Scientist: What surface does this minibinder cover? The target is a ribbon-helix-helix CopG domain-containing protein from Natrialbaceae.

Target sequence: MGRMDHDPSSRVSFGCPDDLLETLDEIADREDMNRSEKLRELVQKEVEAKGDLDAPQPVLPNDERLAEAYRILHERASARHKDKRRVKLEMAKNKLYDNTTPKSAVLDEIIKPLESEGYVSVWAGNQHVWVIVPPMRYTDGEDTVEPGEKAVA

Starting binder: SLLSDEEFDEEFETYYSPYWRRYLEALKRGGANSAEAQYYQRLFRELARRMTDHQIDQFFRRLDELEDQ

Predicted complex (target, then binder):
Amino acid sequence: MGRMDHDPSSRVSFGCPDDLLETLDEIADREDMNRSEKLRELVQKEVEAKGDLDAPQPVLPNDERLAEAYRILHERASARHKDKRRVKLEMAKNKLYDNTTPKSAVLDEIIKPLESEGYVSVWAGNQHVWVIVPPMRYTDGEDTVEPGEKAVA
Amino acid sequence: SLLSDEEFDEEFETYYSPYWRRYLEALKRGGANSAEAQYYQRLFRELARRMTDHQIDQFFRRLDELEDQ
Repeated sequence: MGRMDHDPSSRVSFGCPDDLLETLDEIADREDMNRSEKLRELVQKEVEAKGDLDAPQPVLPNDERLAEAYRILHERASARHKDKRRVKLEMAKNKLYDNTTPKSAVLDEIIKPLESEGYVSVWAGNQHVWVIVPPMRYTDGEDTVEPGEKAVA
Repeated sequence: SLLSDEEFDEEFETYYSPYWRRYLEALKRGGANSAEAQYYQRLFRELARRMTDHQIDQFFRRLDELEDQ
């Protein structure tokens, strides 16, 4: 929809096996997302992972484990209609734990190092602890690539 | 102590919105590790201790509305 007049987005339609789609919906629901939000997150992740190599690249932590975590947090903080620029700490733990980093270690081994390097900020609200994720910065700032906001306004 | 909603509304326009803009500019000028960006990060961390979760939600919603201008 972003190419006709005023809407920055386009519509996409495709067929999907019912059981695959049902499983996607269950995954999205566990992450407090609807179907469209989850699909947008997946599309953004794929574009960032395999997009044009000549385009400006995100500025990421040097440590690859921290860089991947930062990218994941940014994808979550960017994809949703609500809770933009922030991720509940418990959701961040759910997105970041793996075989080498259990949930109980995510705060100390990933999020606090990201905070100490200035990539995120941990804010303690009265009901939740939030990981704040400011807009991502990109290499070669002269050609700021802001496809969702600036290219179509 | 936590901000009342009236205090939050008054302080948002006077302090929170311009400080957030300065933080984003500091990220652009010197990157996430710059002293200026880290100064604003610390300032917002301290501010967040005075905001309710609802106010934090409103903080980012209002910022998004301003950016959509």

Colleague: It covers a patch of strands bearing the target's W123 and I132. Around them lie the basic K84, R85 and R86, the acidic E115 and E117, and a loop from G125 to H128. All structures and outcomes here are computed, so real binding may differ.

Scientist: The first candidate has F60L and D64E in binder helix 3. F60 packs on the target's R85, R86, W123 and I132, while D64 touches K84 and forms a salt bridge with R85. Is the pair beneficial?

Colleague: Yes, it is predicted to be, and this becomes the template, the best design so far, on which we build. L60 keeps the same partners, and E64 keeps the bridge but leaves K84. Binder D53 gains contacts with target R86 and W130, while helices 1 and 2 lose some. A smaller hydrophobe and longer acid may seat helix 3 better, though neither can be credited alone.

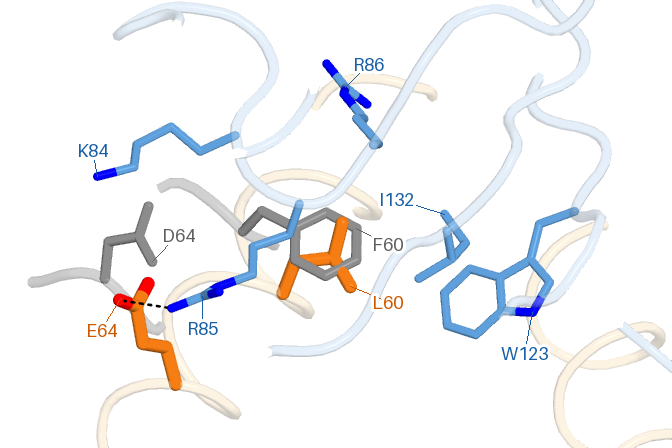
F60L and D64E near target K84, R85, R86, W123 and I132, with old side chains gray, new ones orange and target residues blue. These views use one predicted model apiece and draw its polar contacts as dashes; the text counts only contacts that most of the models share.

Scientist: Binder T52, in the loop before helix 3, rests on target N126. Would you expect T52I to help?

Colleague: No, it should hinder engagement badly. The model can no longer place the binder reliably. Isoleucine is larger and lacks threonine's hydroxyl, which may suit neither this turn nor its polar neighbour.

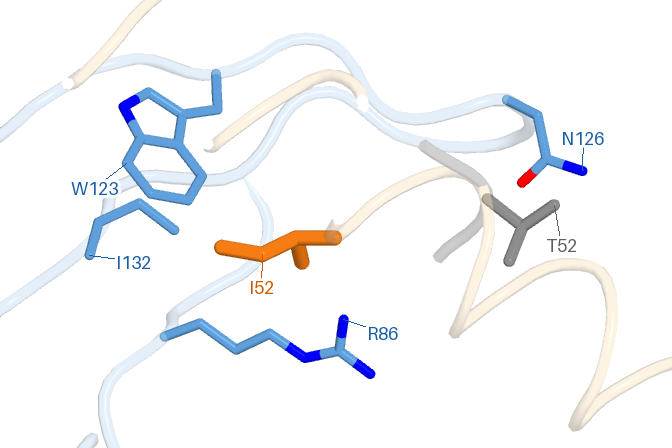
T52I overlaid on the template's pose, near target N126 and W123.

Scientist: Binder M51 packs on target W123. Binder D53 hydrogen-bonds with target R86, N126 and W130 and touches Q127. What do M51Q and D53Q do to binding strength?

Colleague: Predicted strength falls sharply, with no dependable binding arrangement. One mutation makes a hydrophobic contact polar, and the other lengthens and neutralizes a well-connected side chain. Either could be responsible.

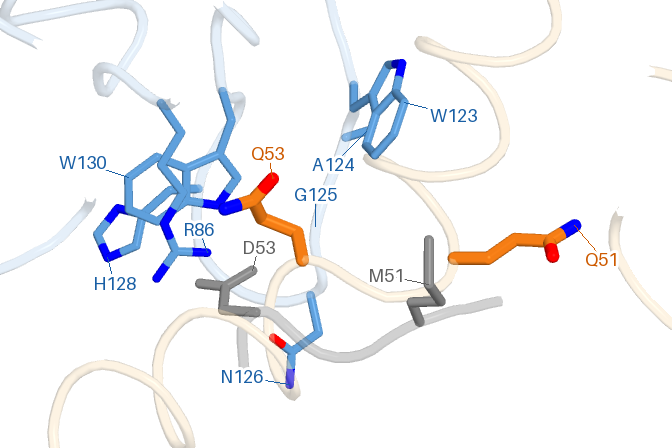
M51Q and D53Q overlaid on the template's pose, near target R86, W123, N126 and W130.

Scientist: F44 in binder helix 2 lies against target W123, and E67 in helix 3 grazes target P135. Would F44L with E67I help or hurt?

Colleague: Hurt, by the prediction, and the binder's position becomes uncertain. The pair removes an aromatic ring and an acid near the target's basic loop, but their effects can't be separated here.

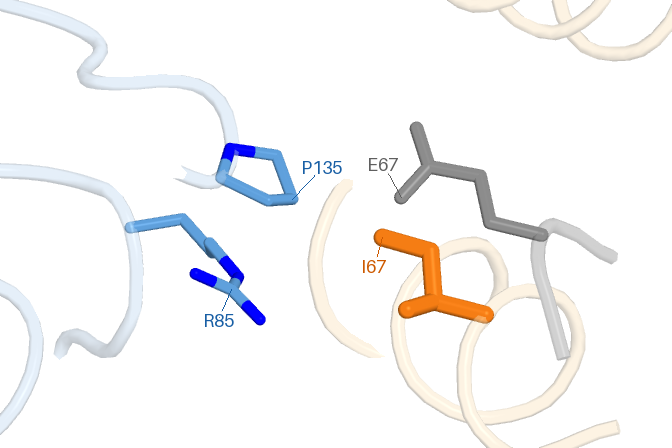
E67I with target R85 and P135.

Scientist: Binder A32 sits in a loop against target E117. Can A32I be regarded as beneficial?

Colleague: No, it is predicted to be strongly detrimental, leaving no trustworthy model of the complex. A bulky, branched hydrophobe probably fits poorly so close to that acidic helix end.

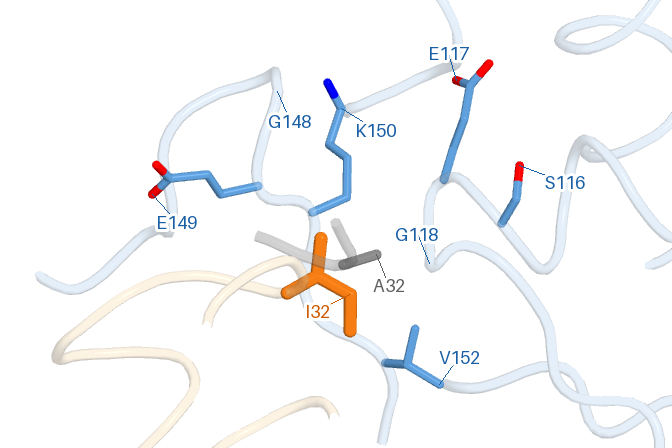
A32I near target S116, E117 and G118.

Scientist: Back to binder D53 and its hydrogen bonds with target R86, N126 and W130. Should D53E help?

Colleague: No, it should greatly hinder engagement, and no convincing docking emerges. The charge is unchanged, so the extra methylene is the likely problem. Aspartate's short reach seems to match this loop, which could also explain the candidate containing D53Q.

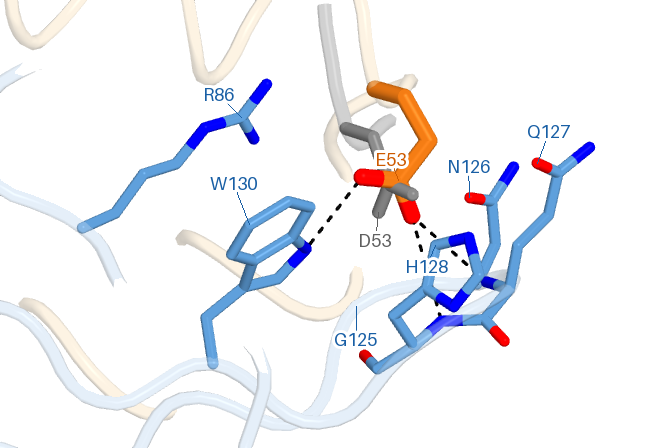
D53E among target R86, N126, Q127, H128 and W130.

Scientist: In the template, D57 of helix 3 only brushes target R86. How does D57Q affect binding strength?

Colleague: Predicted strength increases, and Q57 joins the template. It packs on R86 as the binder shifts. Binder D53 now touches target H128, and binder E64 switches its salt bridge from R85 to K84. A longer, neutral side chain may reach R86 while avoiding repulsion from target D83.

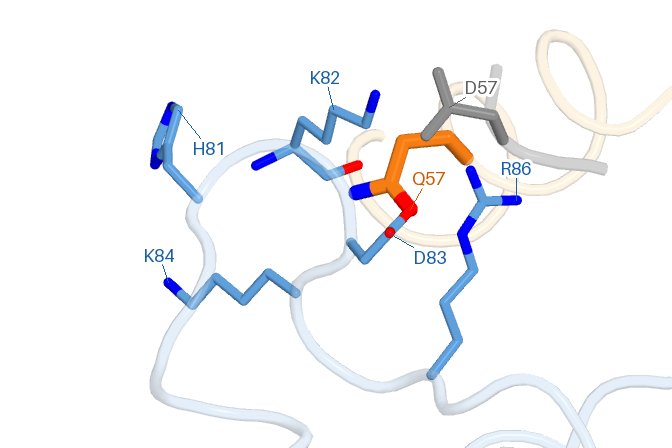
D57Q beside target K82, D83, K84 and R86.

Scientist: Q41 in helix 2 currently has no lasting contact with the target. Would Q41N help or hurt?

Colleague: Neither, really, in the model, so Q41 stays. The binder shifts, and N41 just skims target E115, S121 and W123, probably too lightly to matter.

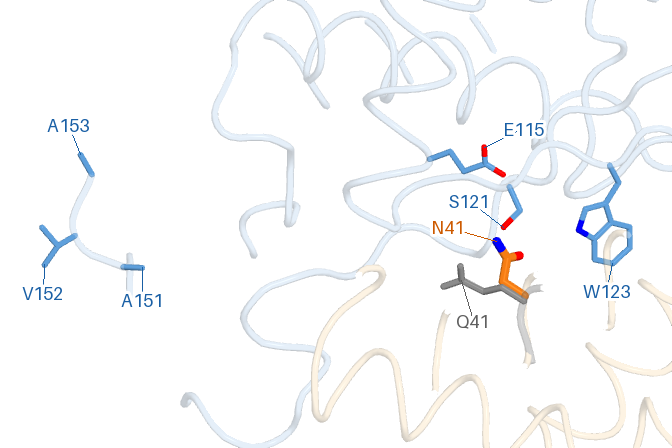
Q41N near target E115, S121 and W123.

Scientist: R45, on the same helix, now makes only glancing contact with target V122. Is R45K beneficial?

Colleague: Yes, the prediction improves, and K45 is carried forward. It forms a salt bridge with target E115, as arginine did in the starting design. In the present arrangement, lysine may simply place its charge more easily.

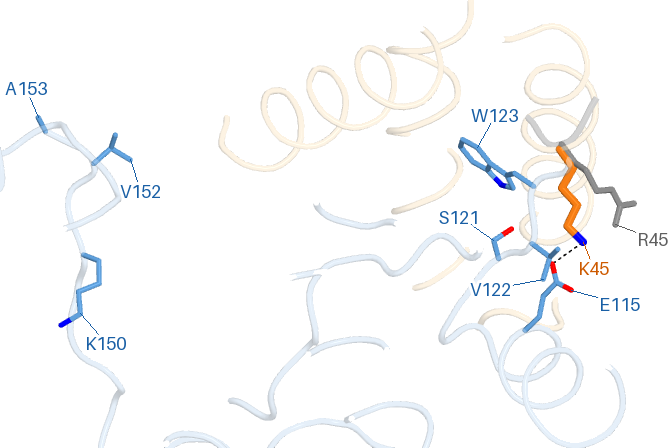
R45K with target E115, S121, V122 and W123.

Scientist: Binder Q57 now packs on target R86 and hydrogen-bonds to it. Would you expect the reversal, Q57D, to help?

Colleague: No, predicted engagement seems unaffected, and the template keeps Q57. D57 makes only faint contact with R86, and binder E64 loses its bridge to target K84. Glutamine's earlier advantage may therefore be modest or depend on the surrounding sequence.

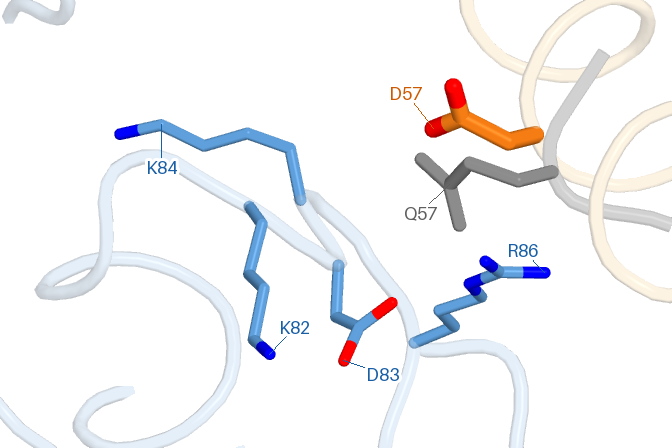
Q57D beside target K82, D83, K84 and R86.

Scientist: L63 in helix 3 is just within reach of target R85. What is the impact of L63A?

Colleague: Computed binding strength increases, so A63 enters the template. It has no consistent target contact, and the contacts don't explain the gain.

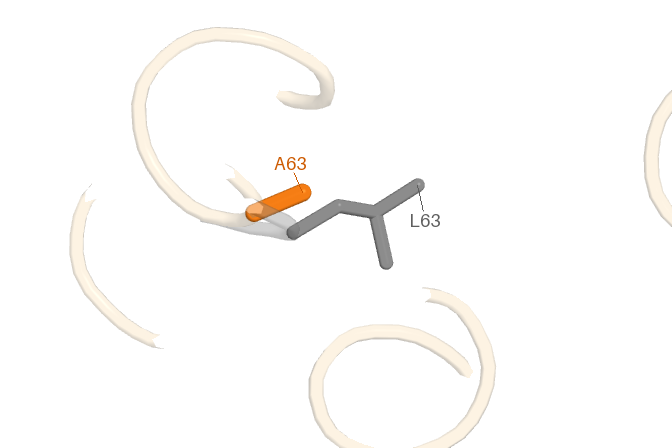
L63A, with no target residue close enough to be drawn.

Scientist: Binder A32 rests on target E117, and binder F44 on target W123. Would A32S with F44L help or hurt?

Colleague: Neither, the model suggests, and the template stands. S32 adds a hydrogen bond to E117's backbone, and L44 still packs on W123. Binder W20 gains contact with target I132, but binder E64 leaves K84 and binder E67 loses a bridge to R85. Gains and losses may cancel. Unlike isoleucine, a small residue seems tolerated at 32.

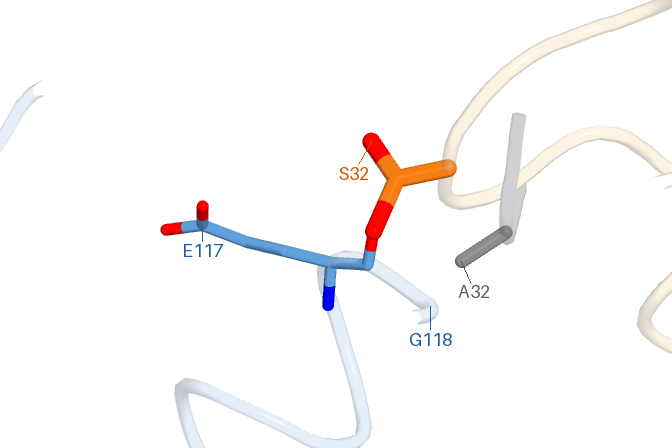
A32S beside target E117 and G118, with the old binder overlaid on the new pose.

Scientist: Binder F44 and F59 both contact target W123. Can F44L with F59Y be regarded as beneficial?

Colleague: Yes, the pair is predicted to be beneficial, and both enter the template. Each new residue still packs on W123. Binder W20 reaches target I132, and binder Q41 hydrogen-bonds to E115, while binder L60, E64 and E67 lose contacts with R86, K84 and R85, respectively. The binder may settle better around W123. Because F44L has accompanied worse, unchanged and better outcomes, its partner mutation may matter, but neither change is isolated.

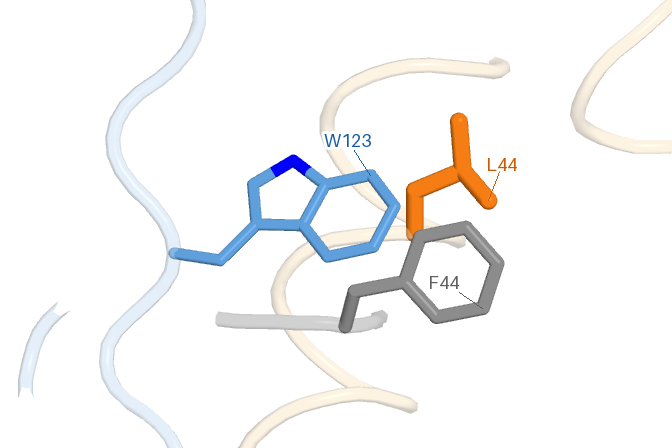
F44L against target W123.

Scientist: Binder K45 bridges to target E115, and binder I56 packs on target W123. Should K45V with I56F help?

Colleague: No, they should severely hinder engagement, and the model finds no reliable placement. Valine cannot form the salt bridge, and phenylalanine may crowd W123. Either or both could account for it.

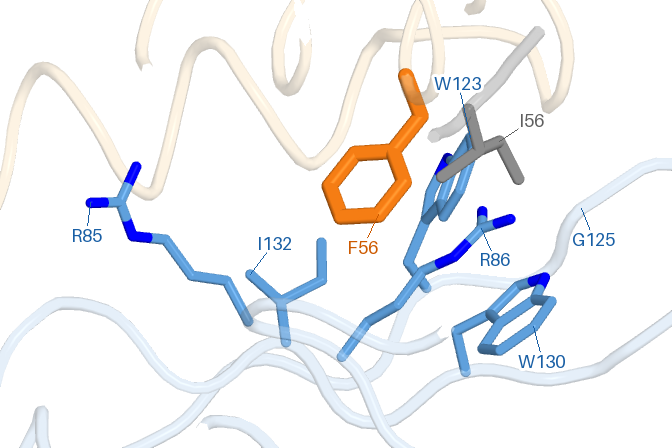
I56F near target R86, W123, W130 and I132.

Scientist: D68, at the binder's tail, makes no regular target contact. How does D68G affect binding strength?

Colleague: Predicted strength is essentially unaffected, and D68 stays. Glycine makes no regular contact either, as expected for a position outside the interface.

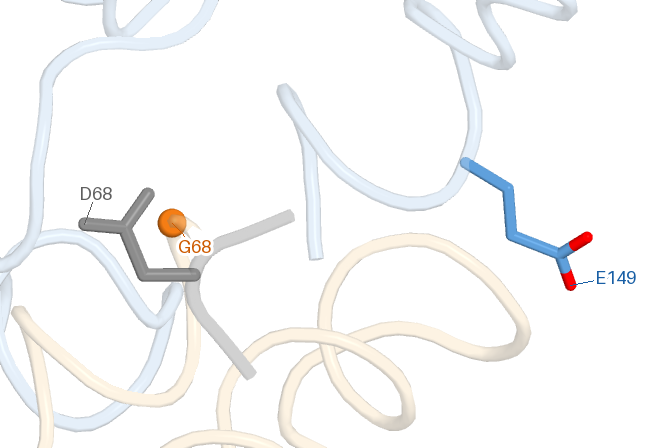
D68G with target E149.

Scientist: A48 in helix 2 sits against target W123. Would A48R help or hurt?

Colleague: It is predicted to hurt greatly, leaving the binding mode unresolved. A long, charged side chain probably has no room where a methyl group meets the ring.

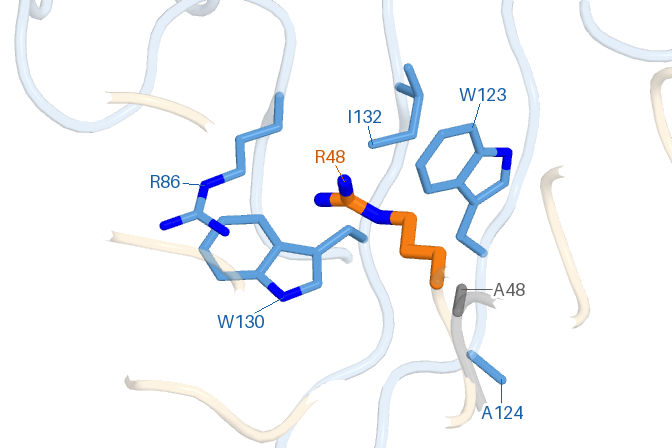
A48R overlaid on the template's pose, near target R86, W123 and I132.

Scientist: Which design comes out best overall?

Colleague: The one carrying F44L, R45K, D57Q, F59Y, F60L, L63A and D64E. It is predicted to bind far better than the start, with a confidently modelled interface.

Final binder: SLLSDEEFDEEFETYYSPYWRRYLEALKRGGANSAEAQYYQRLLKELARRMTDHQIQQYLRRAEELEDQ

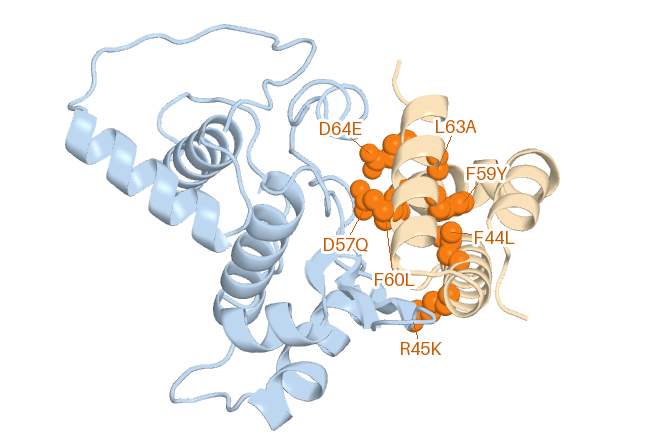
The final complex, with the target pale blue, the binder pale orange and side chains that differ from the start as orange spheres.

Scientist: So what does this target want from a binder?

Colleague: The predictions favor a close hydrophobic fit around target W123, supplied by binder W20, L44, A48, I56, Y59 and L60, with W20 and L60 also covering target I132. They favor a short aspartate at binder position 53, hydrogen-bonding with target R86, Q127, H128 and W130. At the edges, binder K45 pairs with target E115 and binder E64 with R85, while binder Q57 meets R86 but seems less essential. Alanine is preferred to leucine at 63, for unclear reasons.

They disfavor bulk at binder positions 32 and 48, isoleucine at 52 and a longer side chain at 53. Polarity at 51, a hydrophobe at 67, loss of charge at 45 and a ring at 56 also call for caution, although each appears only in a double mutation.